Side-chain recognition between a minibinder and EutP

EutP is an ethanolamine utilization protein from Bacillota, represented here by a sequence that may cover just one domain. Its site combined a largely helical stretch with a proline-containing loop and the helix after it. All structures and effects described here were computed, and none rests on a binding measurement.

Target sequence: MHDSKILLIGGVGTGKTTLKQALSDLPLIYQKTQALNFSEVFIDCPGEYLEIPRYYHVIIDLSHQVSEIWALQDATKTYLTYPPKFVRVFRKPVIGVITKIDLPQANLEAARSFLNNAGIAQPFYEISALHKKNIQILRTRIECLTK

Starting binder, 94 residues: MMDYDELARKLREELGLEDISELKVVGLYYIYRKNPEVVEELFKLLLEARDLGYKEAAEEIVDWLIYNWADLSPEELIERLREFAKEAIEKESQ

Backbone model:
Amino acid sequence: MHDSKILLIGGVGTGKTTLKQALSDLPLIYQKTQALNFSEVFIDCPGEYLEIPRYYHVIIDLSHQVSEIWALQDATKTYLTYPPKFVRVFRKPVIGVITKIDLPQANLEAARSFLNNAGIAQPFYEISALHKKNIQILRTRIECLTK
Amino acid sequence: MMDYDELARKLREELGLEDISELKVVGLYYIYRKNPEVVEELFKLLLEARDLGYKEAAEEIVDWLIYNWADLSPEELIERLREFAKEAIEKESQ
């Protein structure tokens, strides 16, 4: 059961709550799809833990309880969110998710660079949770993990 | 200013922390980017511990900085890091 969970990490304001709500709001794709309990799918990590090195071990401990990690990167941020080579500390897959691509100040090249510097491999999922753009593939990924 | 790989090499090869975990190197690099002067003081203290052969003290000094960085100003960090390093070195010398 805990292996079907996802650790959601990302700095303050990267849209973790909005993404979870948007994924929960998507209509059922087919009649036999069971309702997902998204409060049980995601393990939350406070965004400020990425900025407090003594808490990095907490993030590692949480990662042991999940099958994969989703690292959110706000496309509008112009500063480093993840330490370089951050992925090296995890033994679980890390999936890069770039959020807020719909905003005029979004800089996809910079967001991709920050994720690359953290050691997170492509592909990156470039999404807008507010407009539900490109999020269906993430929901499909959750449904595959929880079966 | 050093990049990540240069910092990792300095810690492991120059300052004698050959077994330092990647997690600690990541944490020290984050601190270095924010407050390079604090980490430069750390380097001086680690060099002293290395020259004396006090590897346990060196590890404790690193751990102290990682643990306390977020709670103190750079000036307080430097002052208290010096005080802690003196205590850690004295402890291992006994």
């Amino acid at each position: 059961m805990h292996d079907s969970k996802i650790l959601l990490i990302g700095g303050v304001g990267t849209g973790k709550t909005t993404l979870k709500q948007a994924l929960s709001d998507l209509p059922l794709i087919y009649q036999k799809t069971q309702a997902l309990n998204f409060s049980e799918v995601f393990i939350d990590c406070p965004g400020e833990y990425l900025e407090i090195p003594r808490y990095y071990h907490v993030i590692i401990d949480l990662s042991h309880q999940v099958s994969e990690i989703w690292a959110l990167q706000d496309a509008t941020k112009t500063y480093l969110t993840y330490p370089p080579k951050f992925v090296r500390v995890f033994r679980k897959p890390v999936i890069g998710v770039i959020t807020k691509i719909d905003l005029p100040q979004a800089n996809l090249e910079a967001a991709r660079s920050f994720l690359n510097n953290a050691g997170i491999a492509q592909p990156f999922y470039e999404i807008s949770a507010l407009h539900k753009k490109n999020i269906q593939i993430l929901r499909t990924r959750i449904e595959c993990l929880t079966k | 200013m050093m990049d990540y790989d240069e910092l990792a090499r300095k810690l492991r090869e120059e300052l004698g922390l050959e077994d330092i975990s990647e997690l600690k190197v990541v944490g020290l690099y984050y601190i270095y980017r924010k407050n390079p002067e604090v980490v430069e003081e750390l380097f001086k203290l680690l060099l002293e511990a290395r020259d004396l052969g006090y590897k346990e003290a060196a590890e404790e000094i690193v751990d102290w900085l990682i643990y306390n960085w977020a709670d103190l100003s750079p000036e307080e960090l430097i002052e208290r890091l010096r005080e802690f390093a003196k205590e850690a070195i004295e402890k291992e010398s006994q």

The binder's second helix lay across the target's Pro53, Tyr56, Pro83 and Pro84. Its first helix met the target's Lys85, and its fourth met Ile52, Pro53 and Arg54. Each mutant was made from, and compared with, the best design so far, called the reference. Changes always refer to the binder.

Leu23 to Phe with Ile31 to Glu, both in the second helix, was likely a large setback for predicted binding. Leu23 had rested against the target's Tyr56, His57 and Val89, and Ile31 against its Pro53, but the mutant had no reliable placement. Either the bulkier ring or a charge beside the nonpolar proline could have been responsible.

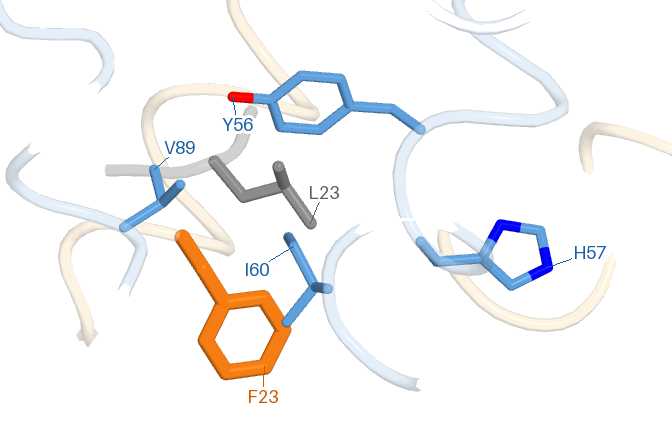
Leu23 to Phe, with the old side chain gray, the new one orange, and the target's Tyr56, His57, Ile60 and Val89 blue. Here and below, any dashes link polar atoms that lie close in one sampled model; the discussion ignores those that don't recur across predictions.

Tyr30 to His was predicted to be neutral for binding. The histidine kept the tyrosine's packing on the target's Glu51 and Pro53 and added a hydrogen bond to the Glu51 backbone, while the binder's Lys34 gained a salt bridge to that glutamate. These polar gains may have only offset the smaller ring, and the reference stayed unchanged.

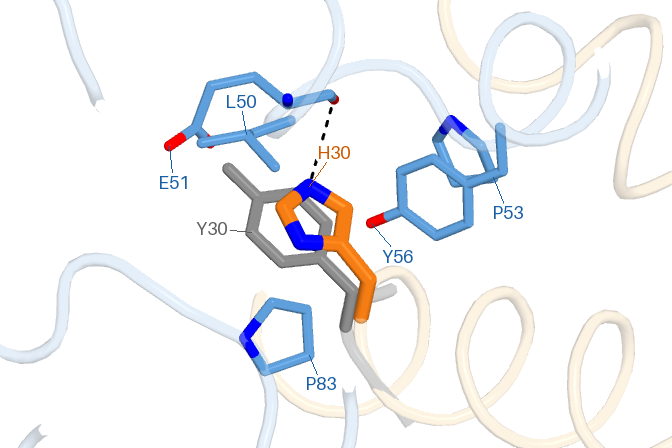
Tyr30 to His, with the target's Glu51, Pro53, Tyr56 and Pro83.

Per the model, binding after Tyr4 to Leu moved sharply downward from the reference. The tyrosine, in the first helix, had lain against the target's Pro84 and Lys85, and with leucine the binding geometry became uncertain. A flat ring probably covered the proline and the lysine's hydrocarbon stem better than a shorter, branched group.

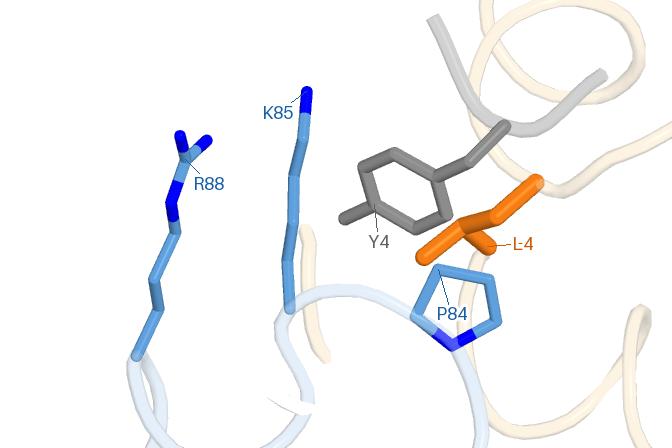
Tyr4 to Leu, with the target's Pro84, Lys85 and Arg88.

Val26 to Phe with Ile66 to Trp was likely a major setback in the prediction. Val26 had touched the target's Tyr56 and Pro83, and Ile66, in the fourth helix, its Pro53 and Arg54. No dependable complex emerged, suggesting that at least one position lacked room for a large ring.

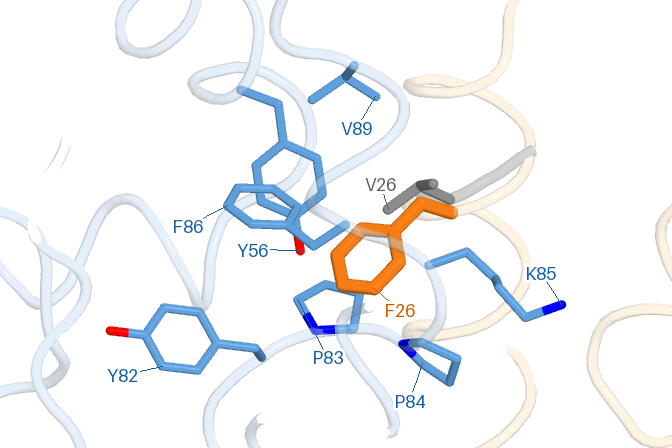
Val26 to Phe, laid onto the earlier design's pose, with the target's Tyr56, Pro83, Phe86 and Val89.

Ile31 to Glu with Asp71 to Phe was computed to be strongly unfavorable for binding. The pair put a charge beside the target's Pro53 and removed the acid that had formed a salt bridge with its Arg54. The mutant could not be placed with confidence. Glu31 had now appeared in two poor mutants, though never alone, so its share remained unknown.

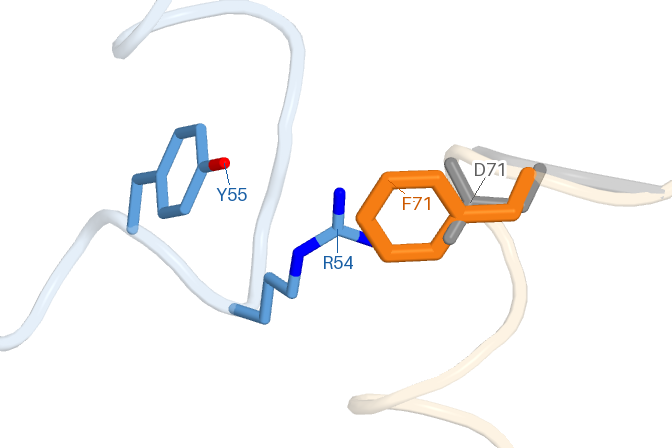
Asp71 to Phe, laid onto the earlier design's pose, with the target's Arg54 and Tyr55.

After Glu22 to Arg with Ile66 to Leu, modelled binding fell far below the reference, and the orientation was left in doubt. Glu22, in the second helix, had lain against the target's Arg88, so an arginine there may have been repelled. Leucine could also have fitted the target's Pro53 and Arg54 less well than isoleucine.

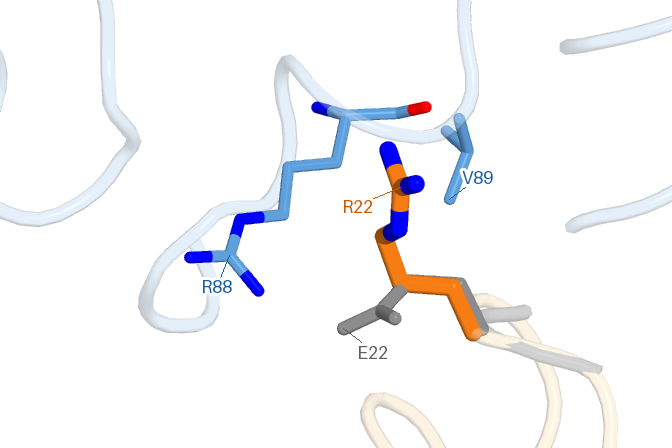
Glu22 to Arg, laid onto the earlier design's pose, with the target's Arg88 and Val89.

Asp5 to Tyr was likely a severe setback for computed binding. The aspartate had formed a salt bridge from the first helix to the target's Lys85, and the mutant found no convincing position. This basic edge of the site apparently preferred an acid to a bulky neutral ring.

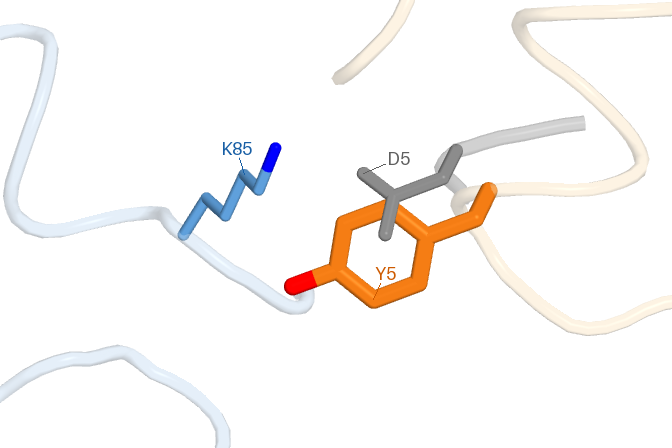
Asp5 to Tyr, with the target's Lys85.

Glu22 to Ala with Tyr30 to Met was predicted to be highly unfavorable for binding, and no trustworthy arrangement was obtained. The mutant gave up both the acid beside the target's Arg88 and the ring against its Glu51 and Pro53. Either loss could have mattered.

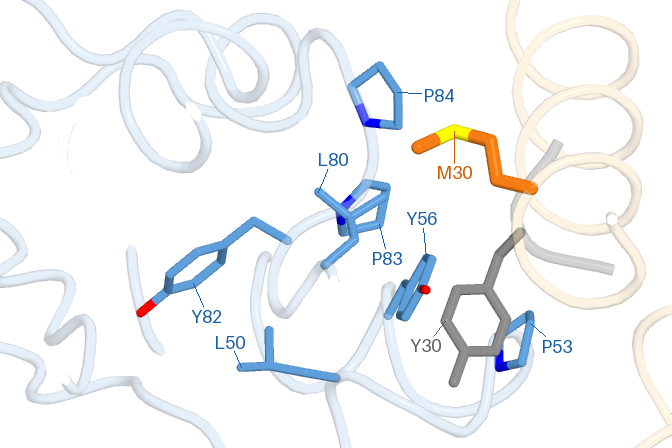
Tyr30 to Met, laid onto the earlier design's pose, with the target's Leu50, Pro53, Tyr56 and Pro83.

Per the model, Ala70 to Glu moved binding steeply downward, leaving the complex poorly defined. The alanine, in the fourth helix, had sat against the target's Ile52. A longer, charged side chain probably suited this close hydrophobic contact badly, since a carboxylate is costly to withdraw from water.

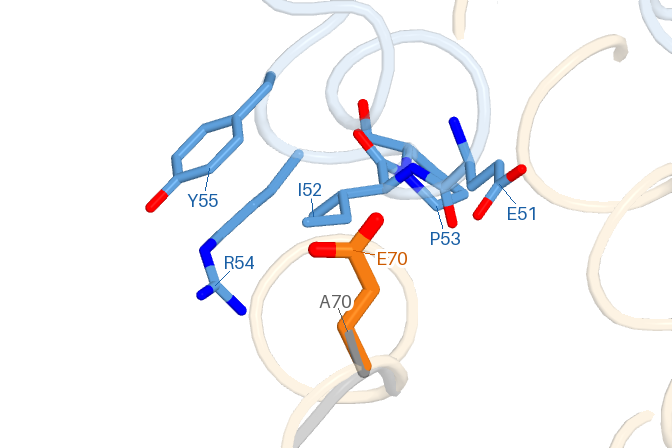
Ala70 to Glu, laid onto the earlier design's pose, with the target's Glu51, Ile52, Pro53 and Arg54.

Tyr30 to Trp with Trp69 to Ser was likely a setback for predicted binding. Both original rings had touched the target's Pro53, one from the second helix and one from the fourth. The mutant enlarged the first and removed the second, but with its placement uncertain, their effects could not be separated.

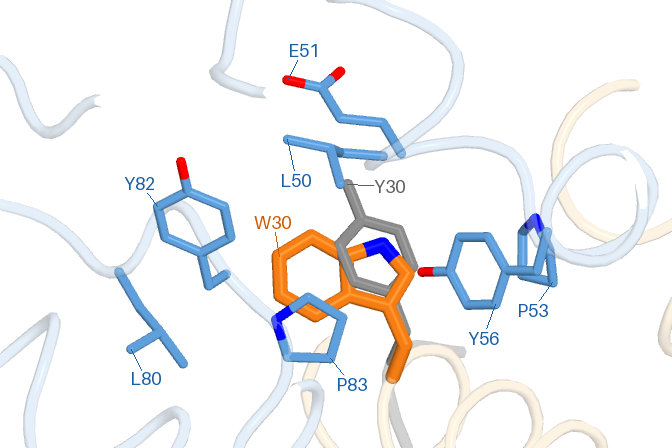
Tyr30 to Trp, with the target's Glu51, Pro53, Leu80 and Pro83.

Glu22 to Ala, now alone, was computed to be very unfavorable for binding, again without a settled geometry. This change was therefore enough to cause a large loss without Met30. Alanine presumably offered neither the reach nor the charge to engage the target's Arg88.

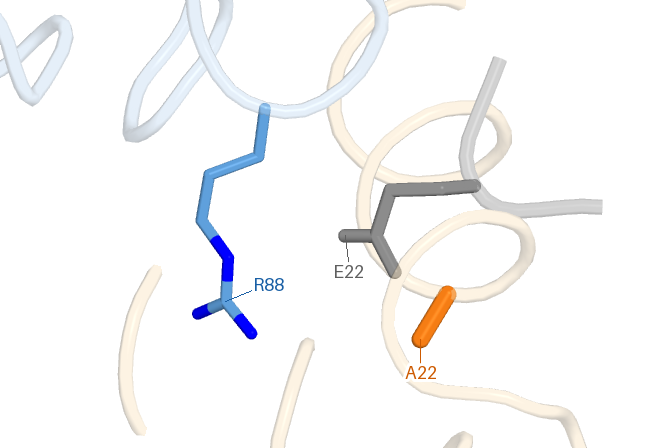
Glu22 to Ala, with the target's Arg88.

With Tyr30 to Trp and Tyr54 to Ser, modelled binding moved upward, and this mutant became the reference. Trp30 kept the contacts with the target's Glu51 and Pro53, hydrogen-bonded to the Glu51 backbone, and extended to Thr81, Tyr82 and Pro83. Its larger ring thus spanned both halves of the site, a plausible source of the gain. The binder's position 54, in a loop, had no persistent target contact before or after, although an indirect contribution could not be excluded.

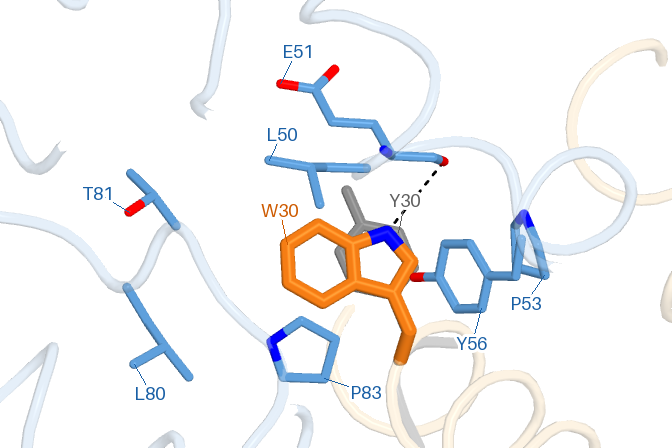
Tyr30 to Trp, with the target's Glu51, Pro53, Thr81 and Pro83.

Glu22 to Ile was likely a large setback in the model, which gave no reliable complex. In the new reference, Glu22 both packed against the target's Arg88 and formed a salt bridge with it. Since isoleucine fared poorly, as alanine had, the negative charge seemed to matter more than bulk.

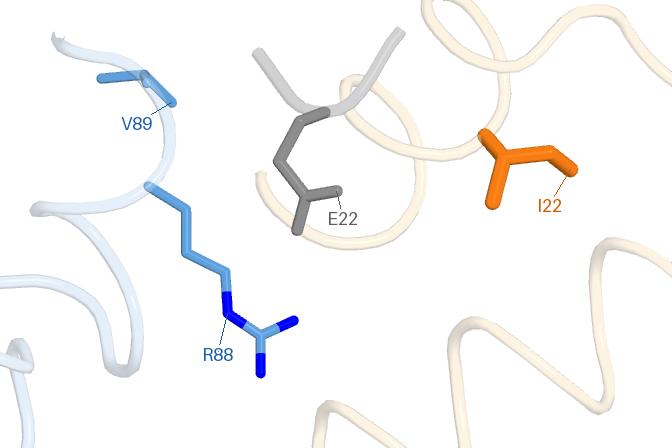
Glu22 to Ile, laid onto the earlier design's pose, with the target's Arg88 and Val89.

Trp69 to Ser, on its own, was predicted to be strongly unfavorable for binding. Serine only grazed the target's Pro53, which the tryptophan had covered. The binder's Trp30 also lost its hydrogen bond to the target's Glu51 backbone, and a new salt bridge from the binder's Lys34 to Glu51 did not compensate. Removing this ring therefore probably explained the earlier setback when Ser69 accompanied Trp30.

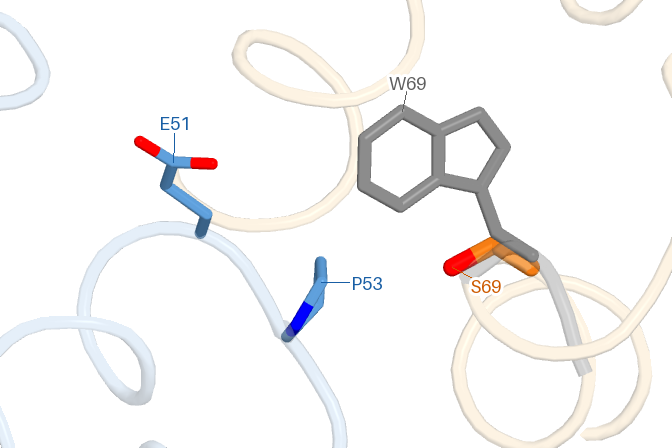
Trp69 to Ser, with the target's Glu51 and Pro53.

Per the model, binding after Asp5 to Pro with Tyr67 to Leu dropped far below the reference, and no clear orientation remained. Asp5 had by then only brushed the target's Arg88, whereas Tyr67, in the fourth helix, had packed on Arg54 and shared a backbone hydrogen bond with it. The lost acid, a proline disturbing the first helix, or the missing ring could each have contributed.

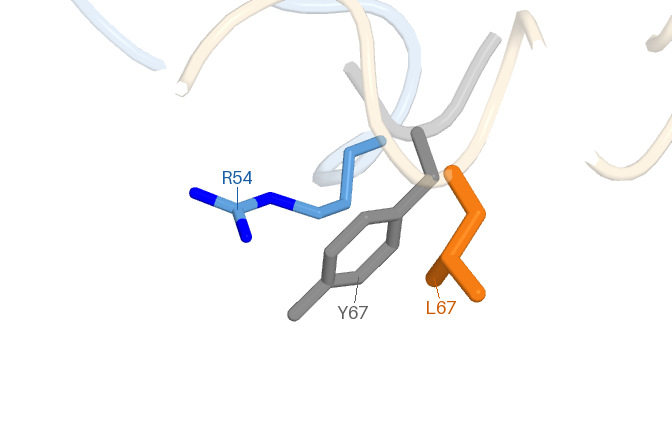
Tyr67 to Leu, with the target's Arg54.

Leu23 to Glu was likely an improvement in predicted binding, and it was carried forward. The leucine had touched the target's Tyr56, His57, Ile60 and Val89. Glutamate retained all but Val89 and added a hydrogen bond to the His57 backbone, while the binder's Val26 lost contact with Tyr56. The position appeared to suit a side chain that could pack with its stem and hydrogen-bond with its tip.

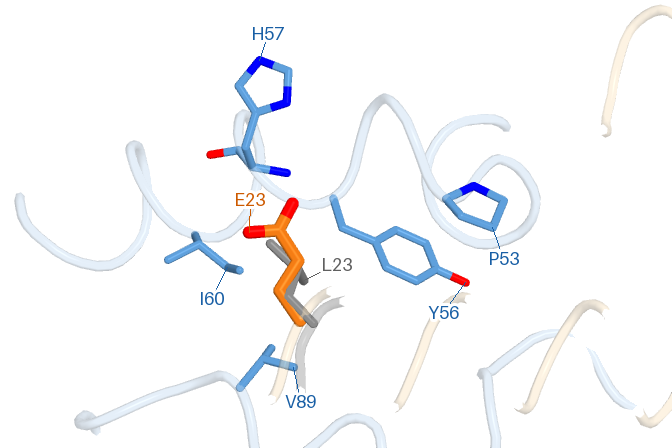
Leu23 to Glu, with the target's Tyr56, His57, Ile60 and Val89.

Tyr29 to Arg, in the second helix, was computed to be very unfavorable for binding. Arginine still touched the target's Pro84, and the binder's Arg33 gained contact with Leu80, but Trp30 lost the hold it had by then on Pro84. These shifts only partly explained so large a fall. The tyrosine ring may have seated the proline better, or added positive charge may have been unwelcome near the target's Lys85 and Arg88.

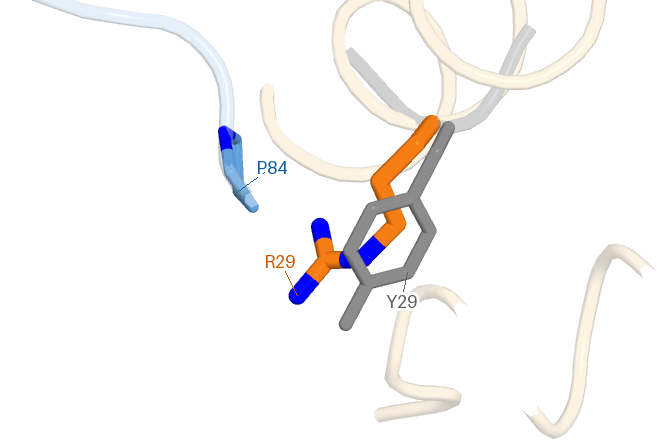
Tyr29 to Arg, with the target's Pro84.

After Arg33 to Leu with Ala88 to Val, modelled binding rose, and the mutant became the reference. Arg33 had only skimmed the target's Pro84, whereas leucine packed against it, and the binder's Trp30 picked up contacts with the target's Leu80 and Thr81. A nonpolar neighbor plausibly suited this loop better. The binder's position 88, in the fifth helix, made no lasting target contact in either form, but neither change was tested alone.

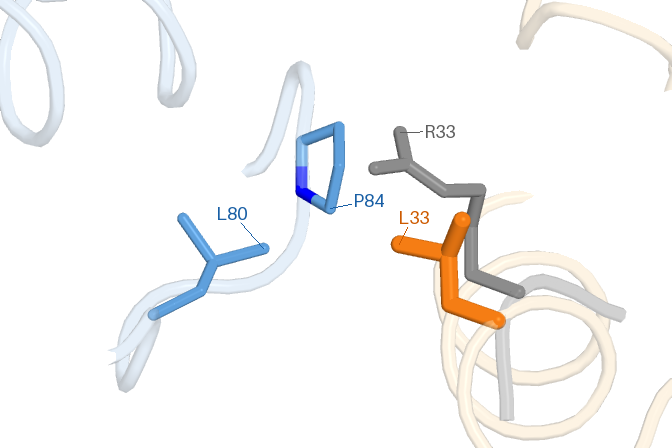
Arg33 to Leu, with the target's Leu80 and Pro84.

This last reference was the best design overall, with a confidently modelled interface and far better predicted binding than the start. It carried Leu23 to Glu, Tyr30 to Trp, Arg33 to Leu, Tyr54 to Ser and Ala88 to Val.

Final binder: MMDYDELARKLREELGLEDISEEKVVGLYWIYLKNPEVVEELFKLLLEARDLGSKEAAEEIVDWLIYNWADLSPEELIERLREFAKEVIEKESQ

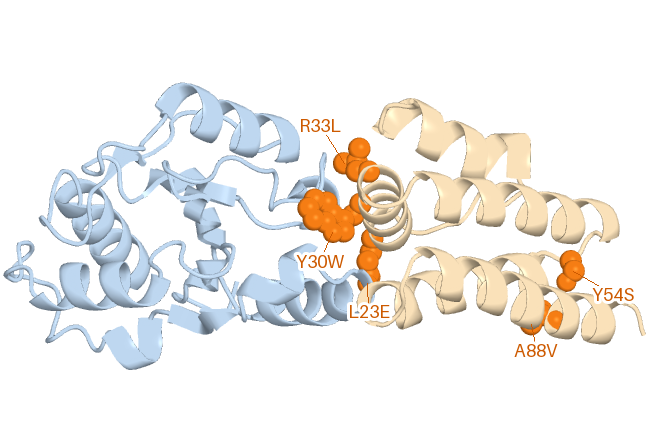
The whole final complex, with the target pale blue, the binder pale orange, and side chains that differ from the start as orange spheres.

For this target, the predictions favored rings and nonpolar side chains over the prolines. The binder's Trp69 covered Pro53, its Tyr29 and Leu33 covered Pro84, and its Trp30 bridged the two regions while hydrogen-bonding to the Glu51 backbone. Around this center they favored acids, with the binder's Asp5 and Glu22 facing the target's Arg88 and its Glu23 meeting the His57 backbone. They also favored the binder's Tyr4 against the target's Lys85 and Arg88, and a small Ala70 against Ile52. The binder's Val26, Ile31, Ile66, Tyr67 and Asp71 completed the interface, but were changed only in pairs, so the case for each was weaker. The predictions argued against removing the acids at binder positions 5 and 22, giving up the rings at 4, 29 and 69, or placing a long charged side chain at 70.